Biochemist: The target is a CBS domain-containing protein from Actinomycetota, possibly just one domain of it: MFVQDIMVSDLVTIGPSASIADAAAVMLQKGTTSLFVTHSDKLLGIITDSDILYSVVAQGFAPTEHQIWEFMDFNPPIANPGMDILALISLMDRYRLTKLPVIEEGKLIGTVTLADIAAKLDLM

The starting nanobody, numbered sequentially like the target, is: QVQLVESGGGLVQAGGSLRLSCAASGFISGINTMHWYRQAPGKEREWVAAIAVPNGFTHYADSVKGRFTISRDNAKNTVYLQMNSLKPEDTAVYYCNVRVRIRPGISLFYWGQGTQVTVSS

Computed backbone of the complex, before any changes:
């Protein structure tokens, strides 16, 4: 079983120049704890609720006065369509992430989540 | 555990150019972004430019767009700020800053001691 068998094309993204407050609002609206930060369909990085909590709020920065690129991870882990599911699970565990971007030839083409893996395994 | 040494500051006439350098040493493999900040006398420290590691994404403050260029060498442990068309308002102490991501949501910030840039009219 490979990433391409379980990935979805429904992307929750945000631009790097949006505010941290906007990132939190999108996370709330979409029920997610991480956002893919994109520019021109290229993945620039990832921002998480932990980034907002520990690097912004805990440090006393005002979320309305700061932009996502200031705090995002520019080197997030990525998946590719041909990646084996066991390798994917190991990557998620190492980075403490339950959602990864799927990249093919430099383009963000999908999302893969731990919930999607569990749903597929339950059908088996 | 990251040590930063800035250099290249000095006195220059308006319209001139300077190139600042920031050499990073120590635990450099975790560096996520490298930044330049500046602080003029009596003013708060302001952000100037950033370059991401490894994808090379750059971003600039509006006041310096088109005049300043941030870059990083192939060794990945030195960042440069090329400052062209300098104005007296660019007079400040320029600080190098790096952000080291040690795990999701946790970053450490390191500052250099700064280098003085003075632009005379």
């Amino acid at each position: 079983m490979f990433v391409q068998d379980i990935m979805v094309s429904d992307l929750v993204t945000i631009g790097p120049s949006a505010s941290i407050a906007d990132a939190a609002a999108v996370m709330l609206q979409k029920g997610t704890t991480s956002l893919f930060v994109t520019h021109s369909d290229k993945l620039l990085g990832i921002i998480t609720d932990s980034d907002i909590l520990y690097s912004v709020v805990a440090q006393g920065f005002a979320p309305t006065e700061h932009q996502i690129w200031e705090f995002m991870d520019f080197n997030p882990p990525i998946a590719n369509p041909g990646m084996d599911i066991l390798a994917l699970i190991s990557l998620m565990d190492r980075y403490r992430l339950t959602k990864l971007p799927v990249i093919e030839e430099g383009k963000l083409i999908g999302t893969v989540t731990l919930a999607d893996i569990a749903a597929k395994l339950d059908l088996m | 555990q990251v040590q930063l040494v800035e250099s290249g500051g000095g006195l220059v006439q308006a319209g001139g150019s300077l190139r600042l350098s920031c050499a990073a040493s120590g635990f450099i493999s975790g560096i996520n972004t490298m930044h330049w900040y500046r602080q003029a006398p009596g003013k708060e420290r302001e952000w100037v430019a950033a370059i991401a590691v490894p994808n090379g994404f750059t971003h600039y403050a509006d006041s310096v767009k088109g005049r300043f260029t941030i870059s990083r060498d192939n060794a990945k442990n030195t960042v440069y700020l090329q400052m062209n068309s300098l104005k007296p308002e660019d007079t400040a102490v320029y600080y190098c800053n790096v952000r080291v991501r040690i795990r999701p949501g946790i970053s450490l910030f390191y500052w250099g001691q700064g280098t003085q840039v003075t632009v005379s009219s």

Structural biologist: All the structures and binding effects here are computed, not measured.

Biochemist: What does the nanobody swap Arg99Phe do to binding strength?

Structural biologist: Predicted binding increases greatly, and this design becomes the parent. In CDR3, Arg99 hydrogen-bonds to the backbone of target Glu70. Phe99 instead rests against target Ser55 and Phe71, while binder Thr33 and His35 take up hydrogen bonding to Glu70. A ring probably suits that partly aromatic patch, though the rearrangement may contribute too.

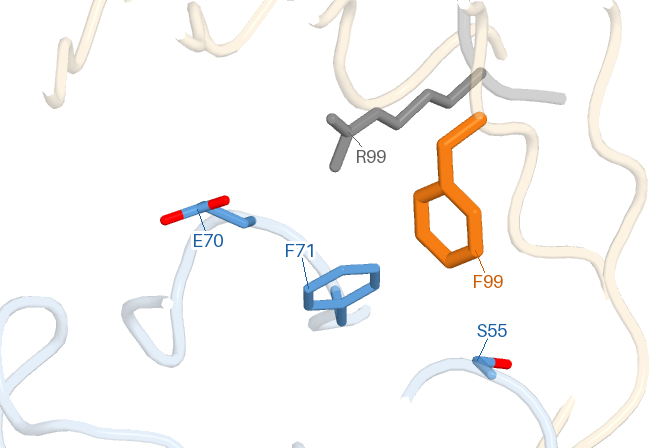
Arg99Phe is shown near target Ser55, Glu70 and Phe71, with the old side chain gray, the new one orange and target residues blue. Only one of the repeated predictions is pictured each time, with dashes for its possible hydrogen bonds; only those that persist from model to model count as bonds in the text.

Biochemist: Suppose we introduce Gly105Asn. Is binding predicted to drop?

Structural biologist: No, it's predicted to stay about level, so the parent stays. This CDR3 glycine's backbone hydrogen-bonds to target Asp51. Asparagine gives that up, but bonds to target Thr48 and touches Ser50, apparently an even trade.

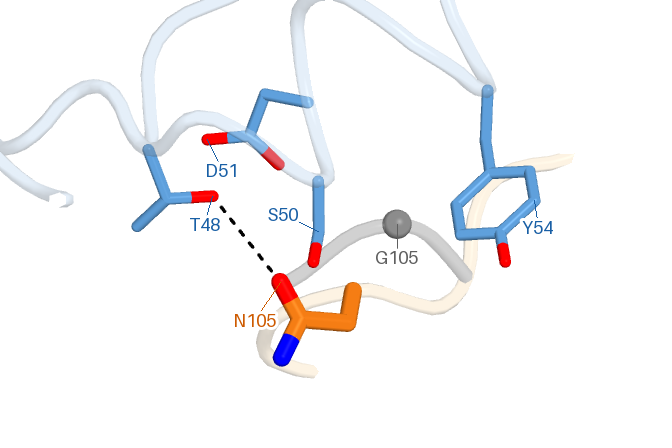
Gly105Asn is shown with target Thr48, Ser50, Asp51 and Tyr54.

Biochemist: True or false: Phe109His changes binding very little.

Structural biologist: False; predicted binding deteriorates, and we drop the swap. Phe109, in CDR3, lies against target Ser55, Gln59, Phe61 and Phe71. The smaller, more polar histidine makes no lasting contact, and binder Thr33 and His35 let go of target Glu70. Losing that nonpolar cover plausibly costs this parent.

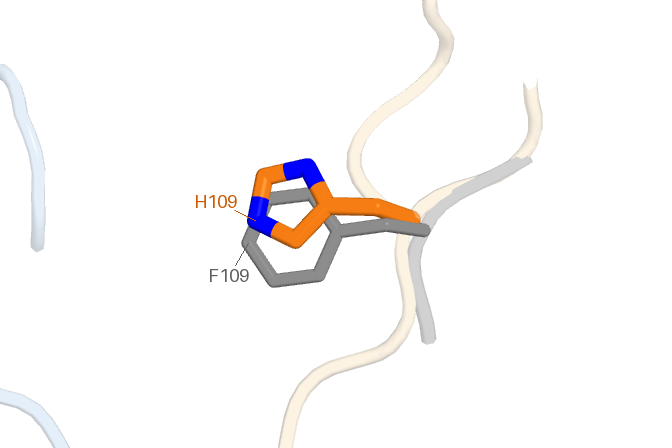
Phe109His is shown with the old binder laid onto the new pose and no target residue close enough to draw.

Biochemist: Is the Pro104Arg design a stronger binder than the parent, or a weaker one?

Structural biologist: A weaker one by prediction, so it isn't kept. Pro104, in CDR3, nestles against target Thr48, Arg96 and Leu97. Arginine keeps those contacts and adds a hydrogen bond to Arg96's backbone, but binder Gly105 loses its bond to target Asp51. Proline's rigidity may hold the loop in shape, and positive charge near Arg96 may be unwelcome.

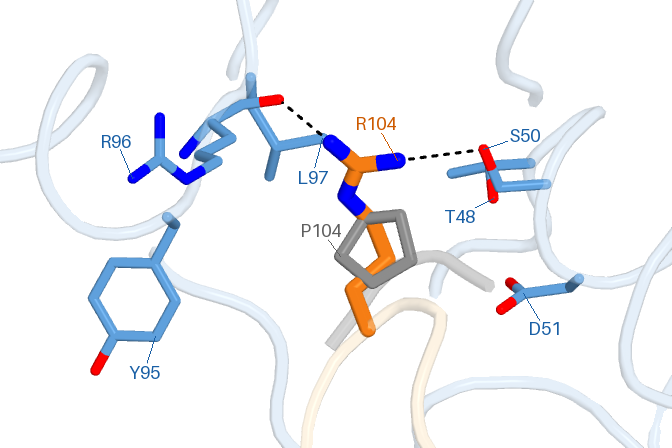
Pro104Arg is shown among target residues including Thr48, Asp51, Arg96 and Leu97.

Biochemist: Is His59Gln bad news for binding?

Structural biologist: No, the prediction is good news, and this is the new parent. In CDR2, His59 bonds to target Glu65's backbone and touches Gln67, whereas Gln59 lies against target Trp69. Binder Asn32 and Thr33 move onto target Phe74 as Thr33 and His35 release Glu70. Phe109His brings the same shift with the opposite outcome, so glutamine's fit against Trp69 seems the likelier cause.

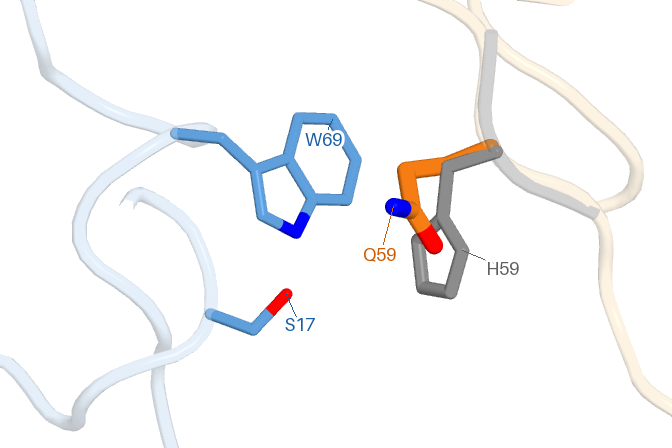
His59Gln is shown near target Ser17 and Trp69, with the old binder laid onto the new pose.

Biochemist: Does binding survive Gly105Trp intact?

Structural biologist: No, it's predicted to weaken sharply, and the parent stands. Tryptophan reaches target Arg96, but glycine's backbone bond to target Asp51 goes. The nanobody shifts, and its Asn32 and Asn55 lose their bonds to the backbone of target Phe74 and Leu44. Since asparagine is tolerated here, bulk is probably the trouble.

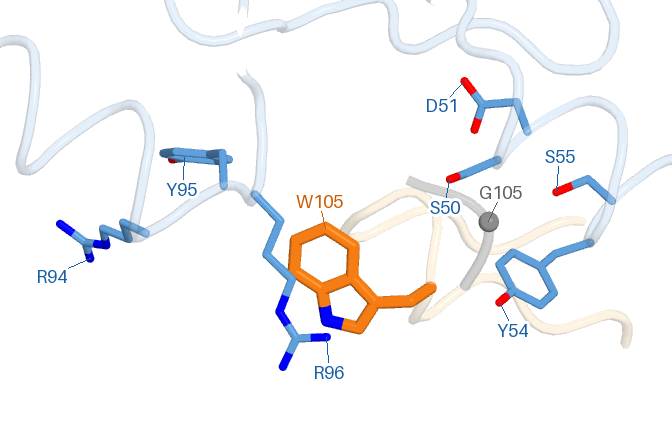
Gly105Trp is shown among target residues including Asp51, Tyr54, Tyr95 and Arg96.

Biochemist: How does Ser107Arg/Phe109Met affect binding strength?

Structural biologist: Predicted binding increases, and both CDR3 swaps carry forward. Ser107 only grazes target Ser55, while Arg107 reaches the backbone of target Glu70 and lies along Phe71, which binder Phe99 now leaves. Phe109 has no stable contact in this parent, and Met109 has none either. Arginine's long stem and hydrogen-bonding tip look useful, but neither swap is tested alone.

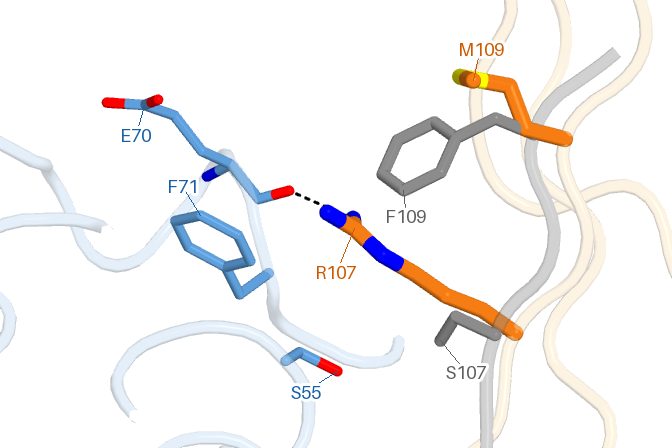
Ser107Arg/Phe109Met is shown with target Ser55, Glu70 and Phe71.

Biochemist: With Gln59Ala, is binding predicted to fall?

Structural biologist: Yes, steeply, so glutamine stays. Alanine still touches target Trp69 and also meets Phe74, but the nanobody slips, and its Asn32 loses the backbone of target Met72 and Phe74. A methyl group may be too short to maintain the spacing glutamine provides.

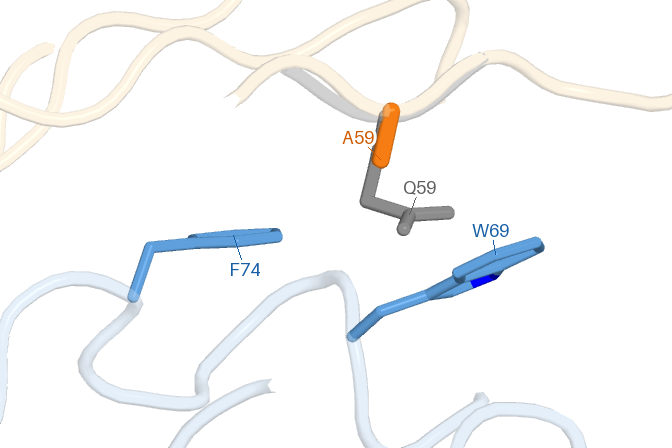
Gln59Ala is shown beside target Trp69 and Phe74, with the old binder laid onto the new pose.

Biochemist: True or false: Pro54Gly/Phe57Leu makes little difference to binding.

Structural biologist: False; modelled binding deteriorates badly, and neither CDR2 swap is kept. Pro54 sits against target Phe74 and Asn75, and Phe57 spans target Pro16, Leu44, Trp69 and Phe74. Glycine merely brushes Asn75, leucine skims Leu44 and Phe74, and the pose moves. Both remove nonpolar surface, and glycine may loosen the loop, but their shares can't be separated.

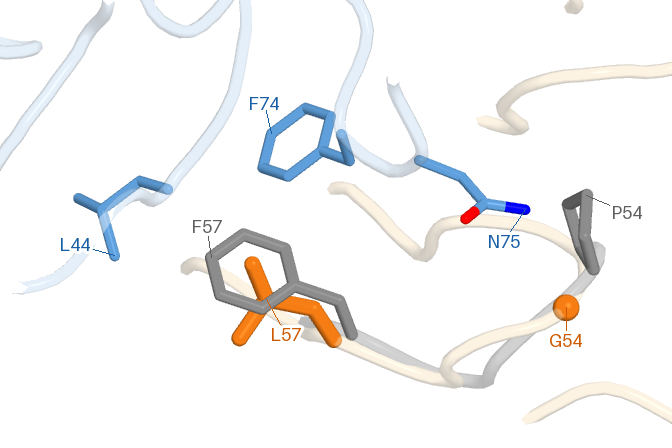
Pro54Gly/Phe57Leu is shown near target Leu44, Phe74 and Asn75, with the old binder laid onto the new pose.

Biochemist: Stronger or weaker than the parent: Ser29Phe/Gly105Trp?

Structural biologist: Weaker, as predicted, and we keep the parent. In CDR1, Ser29 has no regular partner, and Phe29 hardly reaches target Arg94. Trp105 leans on target Tyr95 and Arg96, replacing glycine's backbone bonds to Asp51 and Ser55, and the pose shifts. The loss is smaller than with Gly105Trp alone, but the parent differs, so we can't credit Phe29.

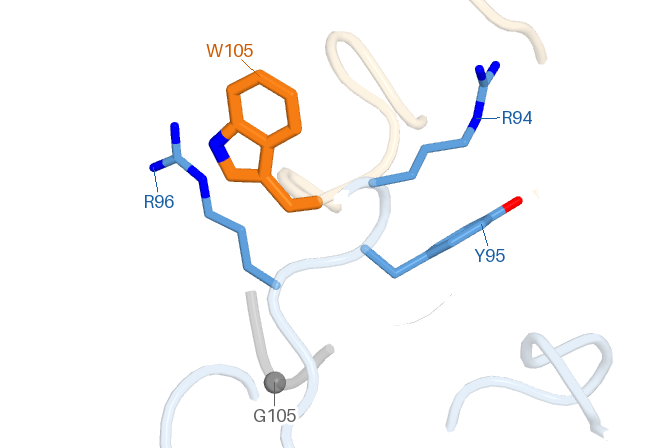
Gly105Trp is shown near target Arg94, Tyr95 and Arg96, with the old binder laid onto the new pose.

Biochemist: Does His35Arg spell trouble for binding?

Structural biologist: Yes, the predicted loss is large, so histidine stays. His35, in CDR1, lightly touches target Trp69. Arginine bonds to the backbone of target Glu70 and Met72, but in a different binding pose. The long, charged side chain probably doesn't fit the parent's arrangement.

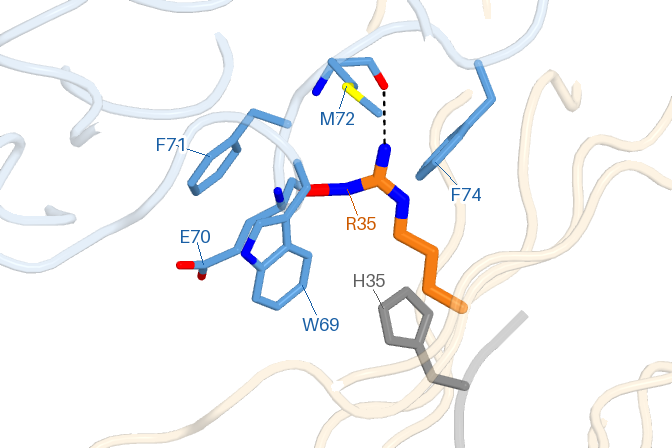
His35Arg is shown with target Trp69, Glu70, Phe71, Met72 and Phe74.

Biochemist: Does binding come through Asn55Ile intact?

Structural biologist: No, computed binding weakens greatly, and the swap is discarded. Asn55, in CDR2, hydrogen-bonds to the backbone of Leu44 in a target strand. Isoleucine's side chain cannot do that and settles against target Phe74, while binder Asn32 and Thr33 lose contacts there as the pose shifts. The polar bond seems to position the loop.

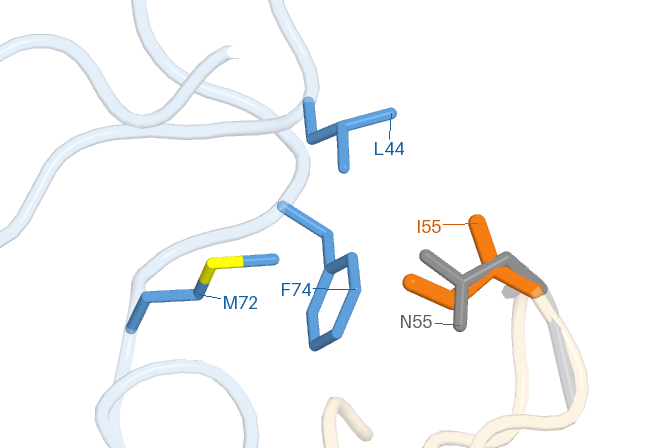
Asn55Ile is shown near target Leu44, Met72 and Phe74, with the old binder laid onto the new pose.

Biochemist: What is the impact of Asn55Pro?

Structural biologist: Predicted binding decreases greatly, so Asn55 remains. Proline loses the bond to target Leu44 and finds no steady replacement, and the nanobody shifts again. Like isoleucine, it has no hydrogen-bond donor in its side chain, which suggests a shared cause.

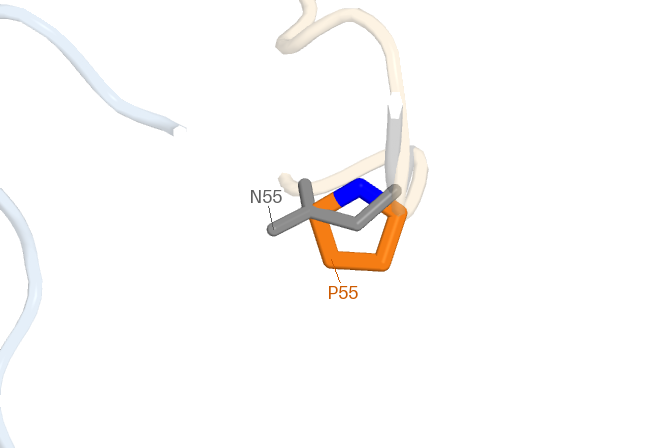
Asn55Pro is shown with the old binder laid onto the new pose and no target residue within drawing range.

Biochemist: Assume Phe57Asp. Is binding predicted to drop?

Structural biologist: Yes, a long way, and the parent is unchanged. Aspartate holds none of phenylalanine's contacts with target Pro16, Leu44, Trp69 and Phe74, and the nanobody docks differently. A small charged group is presumably a poor match for that hydrophobic patch.

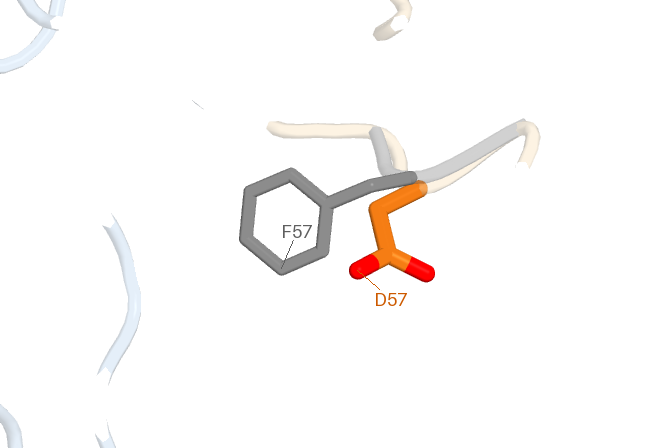
Phe57Asp is shown with the old binder laid onto the new pose and no target residue near enough to include.

Biochemist: True or false: Ala52Trp/Pro104Lys leaves binding much as it is.

Structural biologist: False; the prediction is far worse, so both are dropped. In the parent, CDR2's Ala52 sits against target Phe74, and Pro104 against target Thr48, Arg96 and Leu97. This design has no reliably predicted placement, so its contacts are unknown. Tryptophan might crowd Phe74 and lysine might repel Arg96, but those are guesses.

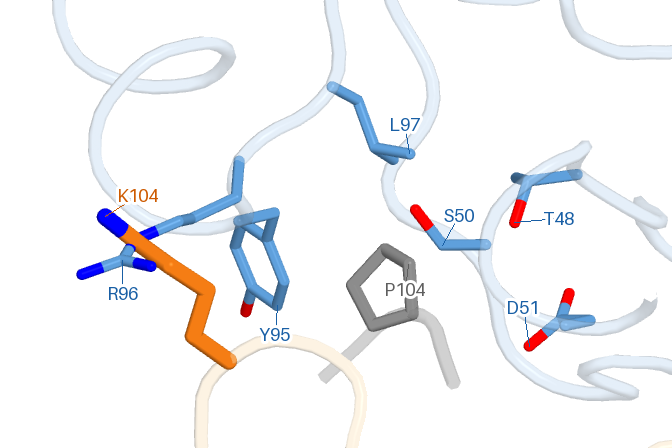
Pro104Lys is shown among target residues including Thr48, Arg96 and Leu97, with the variant laid onto the earlier design's pose.

Biochemist: Which describes Phe57Gln/Pro104Asp better, a stronger binder or a weaker one?

Structural biologist: A much weaker one in the model, and the parent stays. Gln57 keeps only a glancing contact with target Phe74. Asp104 trades proline's snug fit for a salt bridge to target Arg96, in a different pose. That charge pair doesn't rescue the design, though we can't tell what Asp104 would do alone.

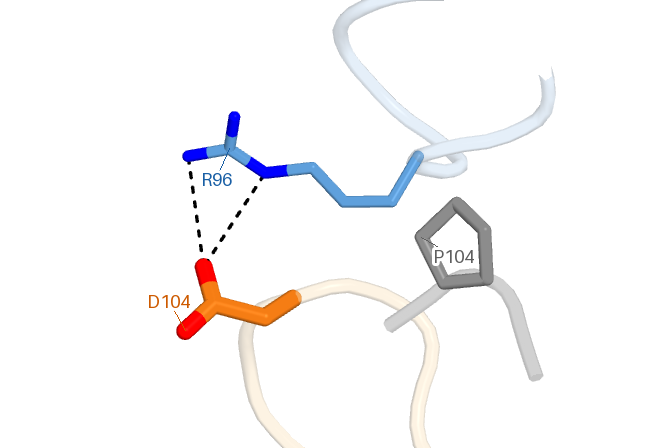
Pro104Asp is shown beside target Arg96, with the old binder laid onto the new pose.

Biochemist: Is Phe57Ile bad news for binding?

Structural biologist: Yes, very bad by prediction, so Phe57 stays. Isoleucine scarcely reaches target Phe74 and loses the rest of the patch, and binder Asn32 slips off the target backbone. Hydrophobicity alone seems insufficient; the ring's breadth and flat shape probably matter.

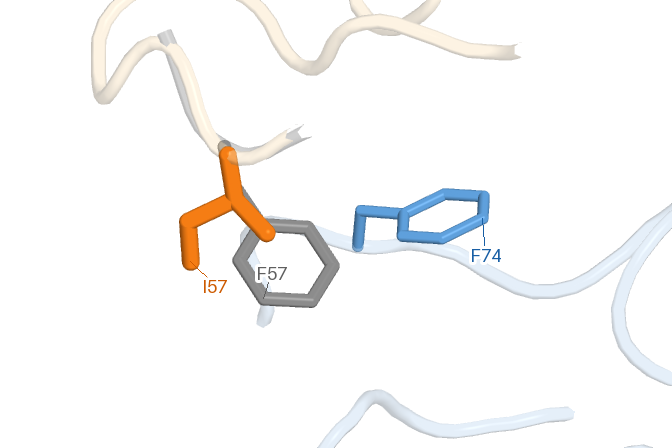
Phe57Ile is shown near target Phe74, with the old binder laid onto the new pose.

Biochemist: Does binding survive Gln59His intact?

Structural biologist: No, it's predicted to weaken greatly, and we keep glutamine. The restored histidine touches target Phe74 as well as Trp69, but the pose shifts, and binder Asn32 loses the backbone of target Met72 and Phe74. The direction agrees with His59Gln, although the local contacts don't explain the size.

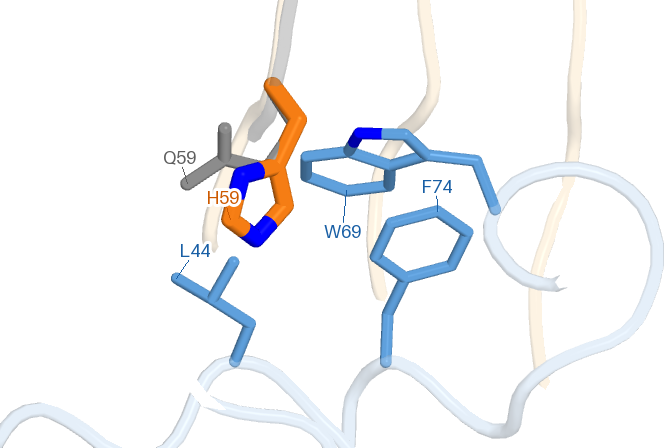
Gln59His is shown near target Leu44, Trp69 and Phe74, with the old binder laid onto the new pose.

Biochemist: Which design is best overall?

Structural biologist: His59Gln/Arg99Phe/Ser107Arg/Phe109Met, with a confidently modelled interface and far better predicted binding than the start: QVQLVESGGGLVQAGGSLRLSCAASGFISGINTMHWYRQAPGKEREWVAAIAVPNGFTQYADSVKGRFTISRDNAKNTVYLQMNSLKPEDTAVYYCNVFVRIRPGIRLMYWGQGTQVTVSS

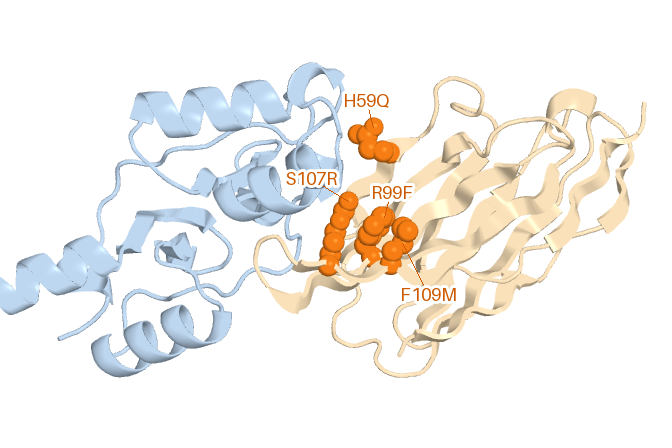
The whole final complex shows the target in pale blue, the binder in pale orange and the side chains that differ from the start as orange spheres.

Biochemist: What does this target want from a binder?

Structural biologist: The predictions favor close cover of target Trp69 and Phe74. That means an aromatic ring at binder position 57 and glutamine at 59, supported by binder Thr33, Trp47, Ala50, Ala52 and Pro54. Polar anchors appear to hold this in place: binder Asn55 bonds to the backbone of target Leu44, and binder Asn32 to that of Met72 and Phe74.

In CDR3, they favor proline at 104, glycine or asparagine at 105, and phenylalanine over arginine at 99, although Phe99's direct contacts fade in the best design. Binder Arg107, favored together with Met109, meets target Glu70 and Phe71. Binder Arg101 forms salt bridges to target Asp51 and Asp73, but no swap tests it.

The predictions argue against removing the ring at 57, shrinking 59 or restoring its histidine, nonpolar residues at 55, tryptophan at 105, and arginine at 35 or 104. A new hydrogen bond or salt bridge doesn't guarantee better predicted binding, especially when it comes with a disturbed pose.